Editing a nanobody against Aphidius gifuensis nucleoside-diphosphate kinase

Target kinase: MAENGKMTVSENNNKEKTLIMVKPDGVQRGLVGKIIQRYEEKGFKLVAIKMVWPTEELVKKHYAYHSEQPFFPALVKYICSGPVVAMVWEGFNAVKTGRIMLGTHTDFAPGTIRGDFCAHQIEKNITHGSHDLEAAKMEIKLWFSDKEIMNWTSWAEKWIYQ

Starting nanobody (VHH): EVQLVESGGGLVQPGGSLRLSCAASGGTFSSLFVGWFRQAPGKEREFVAAIITGVGITAYADSVKGRFTISADNSKNTAYLQMNSLKPEDTAVYYCAKDLEERDIDWGQGTLVTVSS

Modelled complex:
């Protein structure tokens, strides 16, 4: 029954994880569910989620690449101003595709996510997506413990990556 | 994609004022974290001012505090830099930037400000 595991699914890229975080403004505007819906509609698997009021220590580590910038204290103050929702999404090319879905990068491929969702500019301003694979690994480890990452198999996985 | 277009640069005498504008073309000015940077001849680009448009949190370089004011008008898709008490040292190309929280900051084309007699 379950042994037709031709498994044969390509294992590269389809297990890639990225951090998606709804910033304080996104939480206040009630946009968390809309963002989750977008990622599920694209076929990504949710493997972690939590609502947290971030500490300055956490936010400073997250944005450490700007730690020397004069605007860094303002950035930290903003992200700490209210609860955020941090999520880990898994799927094919999740880091790059996850950012393109948010419209956070100017060189996104025309039309791949443009369809029904390109008009949602406000999600871009209120949501963080990991910049690249190395950032995703560091950010996921920073925001989540290993126990909080769910290692589950979606029944849809065979249909998406076959 | 949205392009940033700066305007308002020019020649001004020391002690004078200028107001720079940064407008988004081809779309909505929706960046939450917007700022101004400048580059003088032979120097590296340096931070001037930034604003988080939704909450109004601002930051300024020490060299411009008290003289420059950043603001944003979301209804006009425009950010502004009001520059008062200008000094010759403020001479530079001024760049608008958005998405300052991102690793890849999105830059405008620049507008020249010259402060001289």
């Amino acid at each position: 029954m379950a042994e037709n595991g031709k498994m044969t699914v390509s294992e590269n890229n389809n297990k890639e994880k990225t951090l998606i975080m709804v910033k304080p403004d996104g939480v206040q505007r009630g946009l968390v569910g809309k963002i989750i819906q977008r990622y599920e509609e694209k076929g990504f698997k949710l493997v972690a989620i939590k609502m947290v009021w971030p500490t300055e220590e956490l936010v400073k580590k997250h944005y450490a690449y700007h730690s020397e910038q004069p605007f860094f204290p303002a950035l930290v103050k903003y992200i700490c101003s209210g609860p955020v929702v941090a999520m880990v999404w898994e799927g094919f090319n999740a880091v790059k595709t996850g950012r393109i879905m948010l419209g956070t990068h100017t060189d996104f491929a025309p039309g791949t996510i443009r369809g029904d969702f390109c008009a949602h500019q406000i999600e871009k301003n209120i949501t963080h997506g990991s910049h690249d694979l190395e950032a995703a690994k560091m950010e996921i480890k920073l925001w989540f413990s290993d126990k909080e990452i769910m290692n589950w198999t979606s029944w849809a996985e065979k249909w998406i990556y076959q | 994609e949205v392009q940033l277009v700066e305007s308002g640069g020019g020649l001004v005498q020391p002690g004078g004022s200028l107001r720079l504008s940064c407008a988004a073309s081809g779309g909505t000015f929706s960046s939450l974290f917007v700022g101004w940077f400048r580059q003088a001849p032979g120097k590296e680009r340096e931070f001037v001012a930034a604003i988080i448009t939704g909450v109004g949190i601002t930051a300024y370089a020490d060299s411009v505090k008290g003289r420059f004011t950043i603001s944003a008008d979301n209804s006009k898709n425009t950010a502004y830099l009001q520059m008062n008490s200008l000094k010759p040292e403020d001479t530079a190309v001024y760049y608008c930037a958005k998405d300052l929280e991102e690793r890849d900051i999105d830059w405008g084309q620049g507008t020249l400000v010259t402060v001289s007699s």

The site on the target has a largely hydrophobic patch (P70, F71, A74, L75, Y78), a polar region (K23, Y63, Y65, H66, R99, H131), and the stretch from Q121 to I126, with D25 and R29 nearby. The starting binder covers the patch with L32 and F33 of its CDR1 loop, framework residue F47, and I52, I57 and A59 of CDR2. Its CDR3 loop meets the polar region.

Numbering is sequential along each chain and follows no antibody scheme. All structures and outcomes here are computed predictions, with no binding measured. Each variant is made from the best design so far, initially the starting nanobody, and compared with it.

1. What do F29L and F33M, both in CDR1, do together? Result: The variant ranks lower and is dropped. M33 keeps the ring's contacts with target F71 and L75 and adds A74. Position 29, previously without a steady partner, grazes target E123, and the binder shifts. These contacts do not explain the loss.

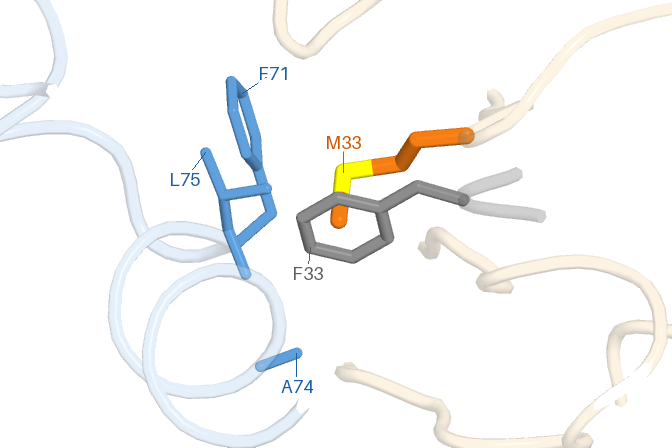
F33M beside target F71, A74 and L75, with the old side chain gray, the new one orange and target residues blue. The close-ups each come from a single predicted structure, whose polar contacts are dashed; some don't hold up in repeat predictions, and the text doesn't count them.

2. How does the design respond to I52G in CDR2 and D99G in CDR3? Result: There is a large predicted loss, and neither edit is kept. I52 rests against target Y78, while D99 only brushes target K124. The variant cannot be placed reliably, so its contacts are unknown. Glycine removes side chains and loosens loops, and either effect could contribute.

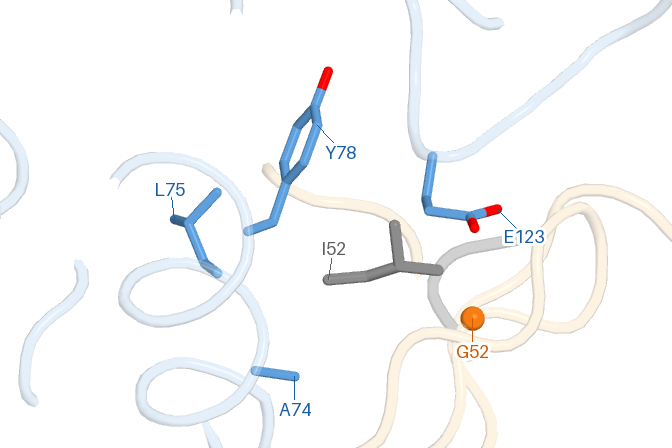
I52G with target A74, L75, Y78 and E123.

3. What follows from L32T in CDR1 and A59F in CDR2? Result: The modelled interaction gets weaker, so the starting design stays. Position 32 trades target Y78 for N125. The larger residue at 59 meets target A74 instead of F71, and binder I57 loses its own contact with that alanine. The added ring may displace a neighbor more than it extends the interface.

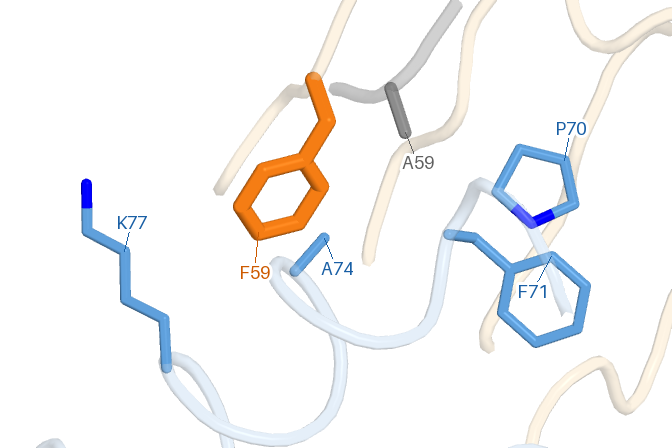
A59F with target P70, F71, A74 and K77.

4. What about L32A and F33M in CDR1, with E101D in CDR3? Result: The variant ranks higher, and all three edits carry forward. A32 leaves target Y78 to lie against N125 and form a backbone hydrogen bond with it. M33 still covers target F71 and L75. The shorter D101 gives up packing against target Y63 and L75 but retains the salt bridge to K23 and backbone hydrogen bond to Y65. Binder D99 gains a salt bridge to target K124. Smaller side chains may let the loops settle better, though no single edit can take the credit.

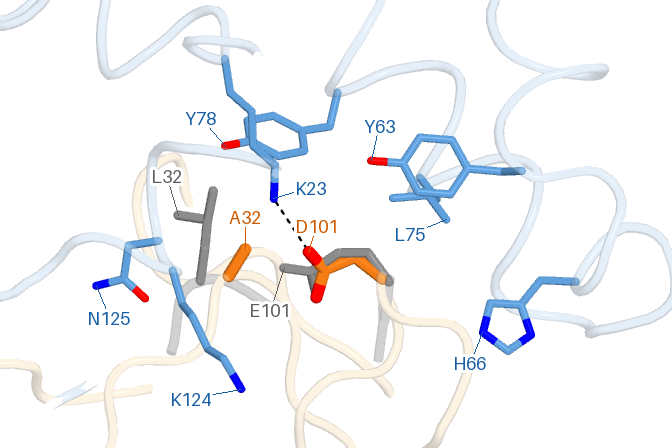
E101D and L32A with target K23, Y63, L75, Y78 and N125.

5. How do I52V in CDR2 and L100Q in CDR3 fare? Result: The modelled interface deteriorates sharply, and the variant is discarded. V52 still reaches target Y78. L100 lies against target F71 and makes a backbone hydrogen bond to H66, whereas Q100 meets target H105 as the binder moves. Binder F47 also loses target P70 and F71. A polar amide plausibly suits this patch less well than leucine.

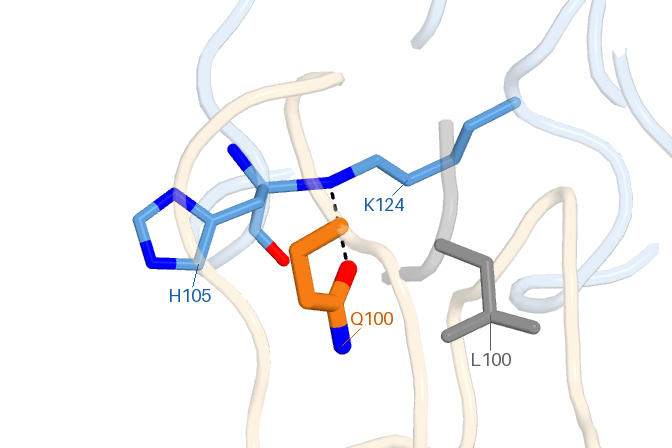
L100Q with target H105 and K124, the old binder overlaid on the new pose.

6. What happens with S30T in CDR1 and D104S in CDR3? Result: The variant ranks far lower and is set aside. S30 only skims target residues 121 to 125, while T30 contacts target H105, F108 and Q121 and hydrogen bonds to the H105 backbone. S104 loses the aspartate's hydrogen bond to target H131. The new CDR1 contacts may not compensate for that loss, or may themselves be unfavorable.

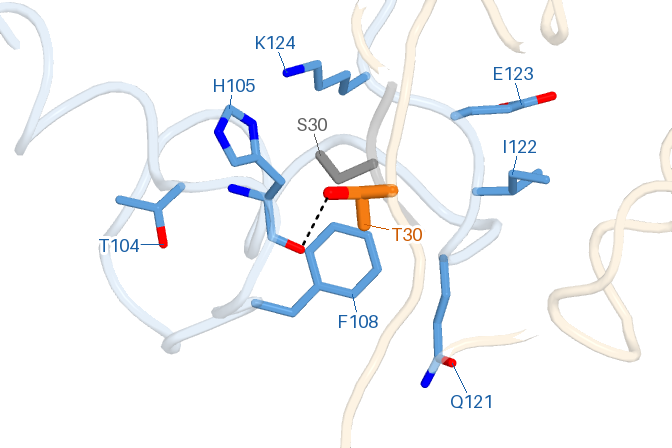
S30T with target H105, F108 and Q121.

7. What is the effect of S31L in CDR1 and I57W in CDR2? Result: The modelled interaction gets much weaker, and both edits are dropped. L31 exchanges a backbone hydrogen bond to target N125 for contact with R29 and I126. W57 keeps target A74 and Y78 but loses K77. As the binder repositions, M33 parts from target F71 and E102 loses its salt bridge to target R99. The extra bulk may push both out of place.

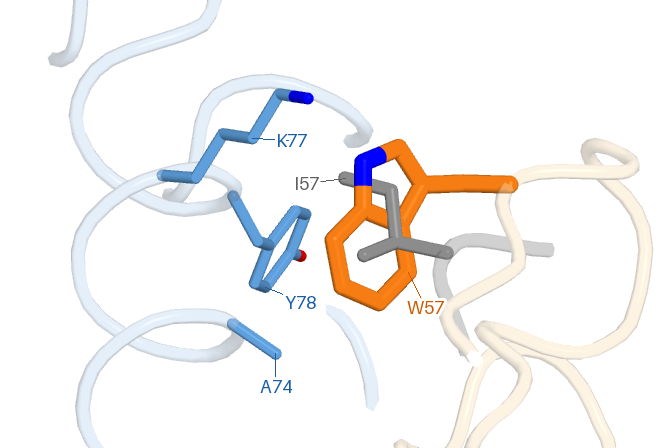
I57W with target A74, K77 and Y78.

8. Where do T53V in CDR2 and E102D in CDR3 leave the design? Result: A predicted gain makes this the best design so far. T53 lightly touches target N125, and V53 has no lasting contact. D102 preserves the glutamate's salt bridge to target R99 and backbone hydrogen bond to H66. A shorter acid might hold the same partners with less flexibility, but the contacts do not explain the gain.

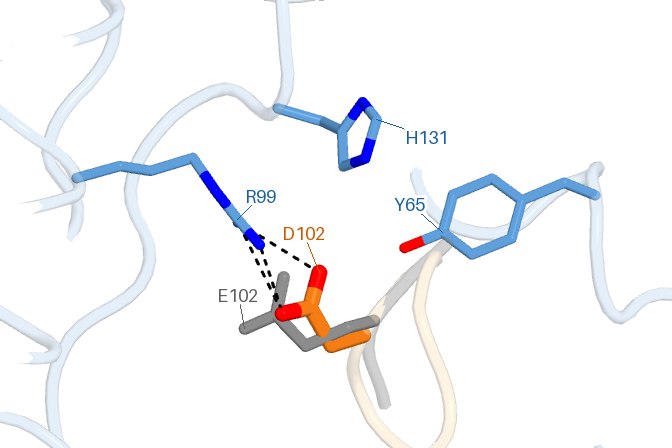
E102D with target Y65, R99 and H131.

9. What comes of A32F in CDR1 and A59N in CDR2? Result: The variant ranks far lower and is not kept. Beforehand, A32 sits against target N125, and A59 lies at the edge of target P70, F71 and A74. No dependable placement emerges afterward. Crowding at 32 or a polar group beside the hydrophobic patch are possible causes.

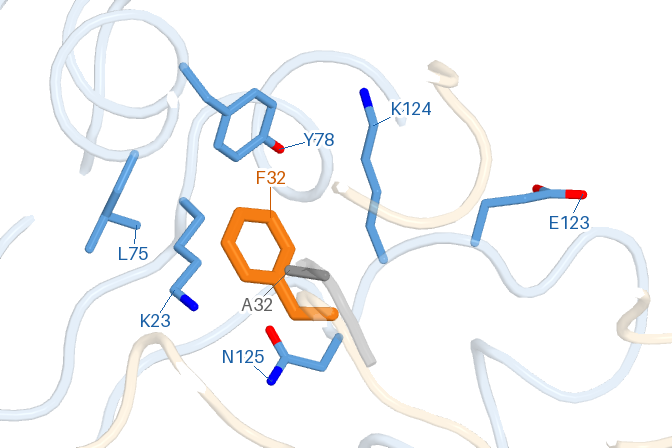
A32F with target L75, Y78, K124 and N125.

10. How do D102F and R103W in CDR3 affect the interface? Result: The predicted loss is large, so the best design so far stands. F102 retains the backbone hydrogen bond to target H66 and touches K124, but has no charge to pair with R99. W103 lies against target Y65 and H131, as arginine does. The binder shifts, and its D104 loses target H131. Disruption of these polar contacts is a likely cause.

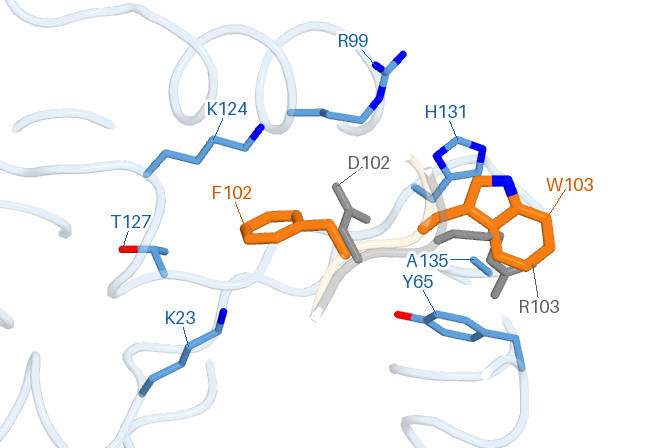
D102F and R103W with target Y65, R99, K124 and H131.

11. And L100P with R103K, in the same loop? Result: The modelled interface deteriorates greatly, and neither edit stays. The binder adopts a different pose, in which position 100 loses target H66 and F71, position 103 loses target Y65 and H131, and neither finds a stable replacement. Proline restricts the backbone and lacks an amide hydrogen, so it may reshape CDR3. Lysine lacks arginine's flat end group, which suits aromatic neighbors.

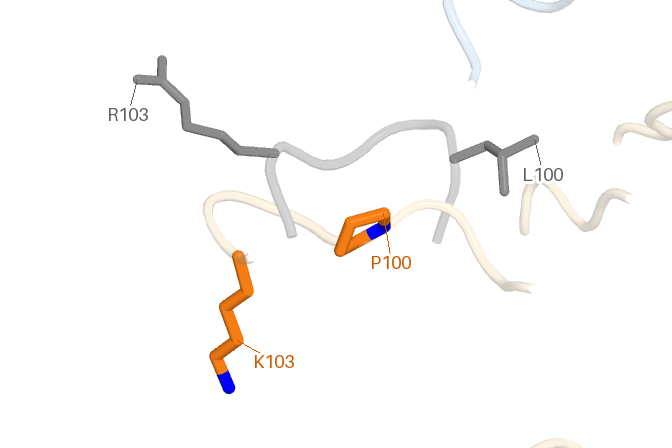
L100P and R103K, the old binder overlaid on the new pose.

12. What do S30G in CDR1 and the reversal D101E in CDR3 bring? Result: The variant ranks lower and is dropped. Position 30 has only marginal contact either way. E101 keeps the salt bridge to target K23, adding backbone hydrogen bonds to Y65 and H66 and contact with L75. However, the binder moves, its D102 and I105 lose target H66, and its F37 loses target F71. The longer acid may gain contacts at its neighbors' expense.

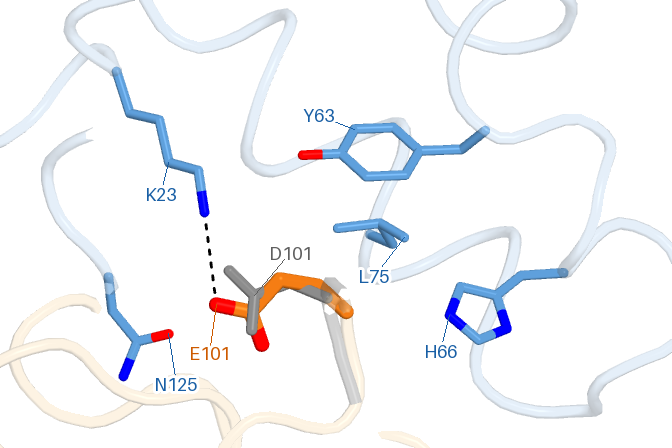
D101E with target K23, Y63, H66 and L75.

13. How does a variant with G27Q and S31R in CDR1 and T58S in CDR2 compare? Result: The modelled interaction is much weaker, and the edits are discarded. Q27 newly grazes target K124, and position 58 stays on the fringe of target A74. S31 only brushes target N125, whereas R31 forms a salt bridge with target D25 and contacts I126. The binder shifts, separating its F37 from target F71 and reducing its D104's contact with target H131. Accommodating arginine may cost more than the salt bridge returns.

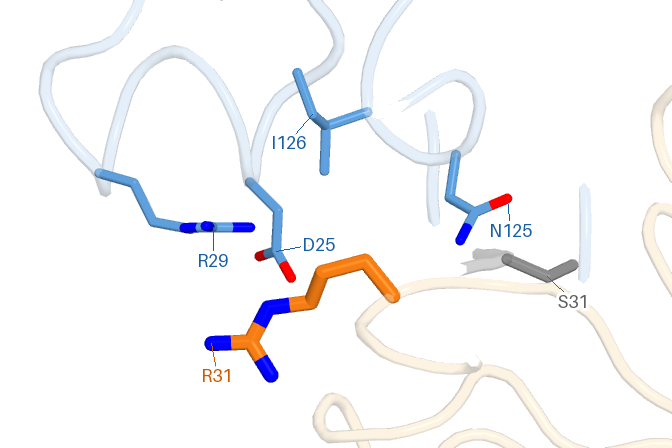
S31R with target D25, R29, N125 and I126, the old binder overlaid on the new pose.

14. What happens when CDR1 takes G27T and F29L? Result: The modelled interface improves, and both edits carry forward. Neither position has a steady partner beforehand. Now T27 hydrogen bonds to target Q121, and L29 skims target N125. In the adjusted pose, binder T28 lies against target Q121 and I122 and makes a backbone hydrogen bond to N125. This closer CDR1 fit seems to outweigh packing lost at target F71, H131 and H66.

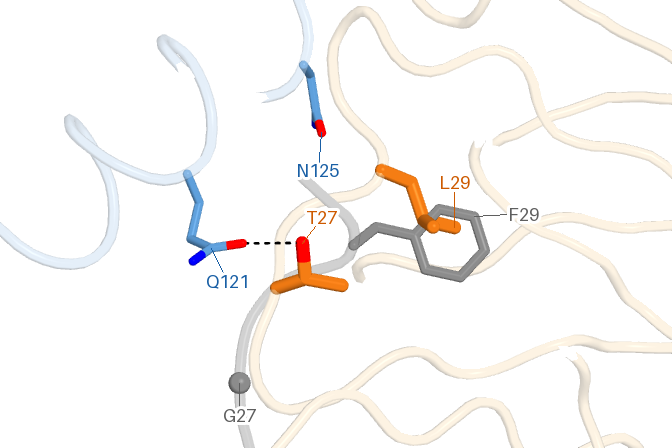
G27T and F29L with target Q121 and N125, the old binder overlaid on the new pose.

15. What about L29I in CDR1, I57F in CDR2 and D101S in CDR3? Result: There is a predicted loss, and none is kept. Position 29 still only skims target N125, and F57 trades target A74 for S81 while keeping K77 and Y78. S101 adds contacts with target Y63 and H66, but its link to K23 becomes a hydrogen bond instead of a salt bridge. Losing that charge pairing may contribute.

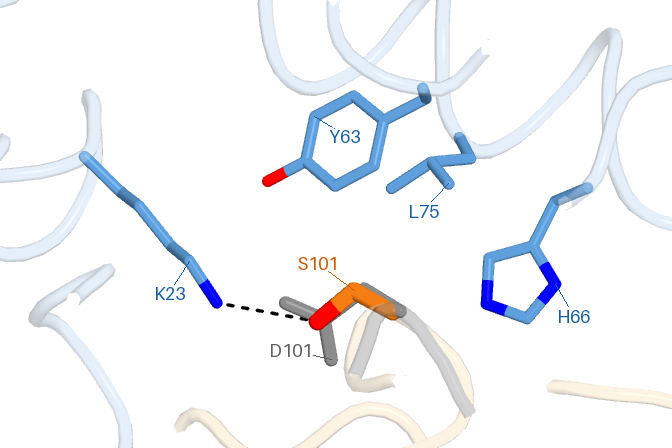
D101S with target K23, Y63, H66 and L75.

16. What do the CDR1 reversals T27G and M33F do? Result: The ranking is essentially unchanged, and the best design so far is retained. G27 loses the hydrogen bond to target Q121, F33 covers target F71 and L75 as methionine does, and binder D101 gains contact with target Y63. Unless the edits offset each other, neither T27 nor M33 seems essential.

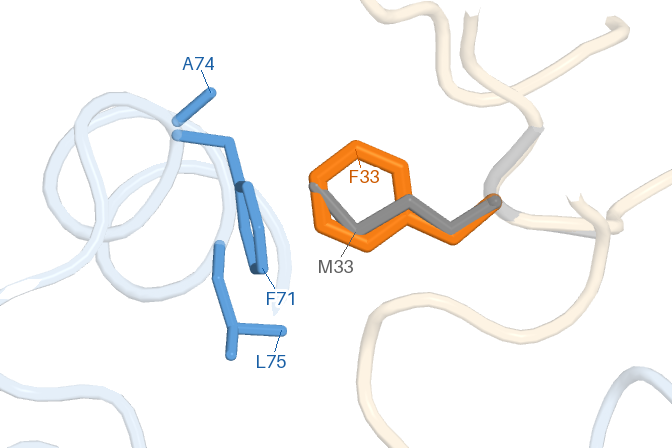
M33F with target F71, A74 and L75.

The best design overall is variant 14, which ranks far higher than the start and carries G27T, F29L, L32A, F33M, T53V, E101D and E102D. Its interface is predicted with confidence.

Final sequence: EVQLVESGGGLVQPGGSLRLSCAASGTTLSSAMVGWFRQAPGKEREFVAAIIVGVGITAYADSVKGRFTISADNSKNTAYLQMNSLKPEDTAVYYCAKDLDDRDIDWGQGTLVTVSS

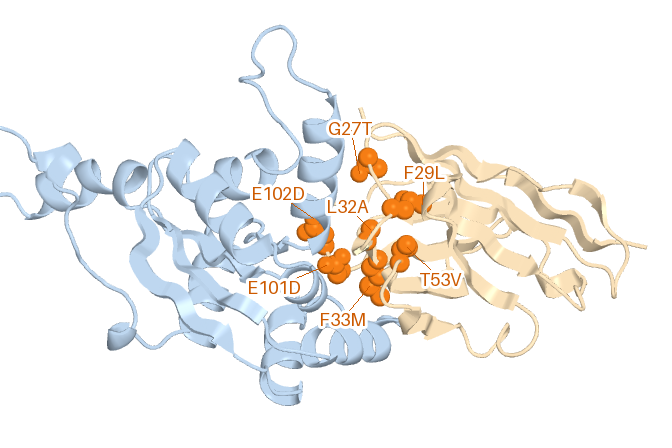
The whole final complex, with the target pale blue, the binder pale orange and side chains that differ from the start as orange spheres.

Every variant combines edits, so the preferences at single positions are inferences. In CDR3, the predictions favor short acids: D101 for target K23, D102 for target R99, and D104 for target R99 and H131. Alongside them, binder L100 supplies a nonpolar surface for target F71, and R103 lies against target Y65 and H131.

Over the hydrophobic patch, the predictions favor methionine or phenylalanine at binder position 33, together with F47, I52, V55, I57 and a small A59. In CDR1, they favor compact residues: T28 near target Q121 and I122, S30 and S31 for hydrogen bonds around target D25, R29 and N125, and A32 against target N125.

The changes to avoid, on these predictions, are bulk at binder positions 31, 32, 57 and 59, removal of the CDR3 acids, glycine at 52 and 99 together, and glutamine or proline at 100. Added contacts alone do not assure a predicted gain, especially when the binder moves and gives up existing ones.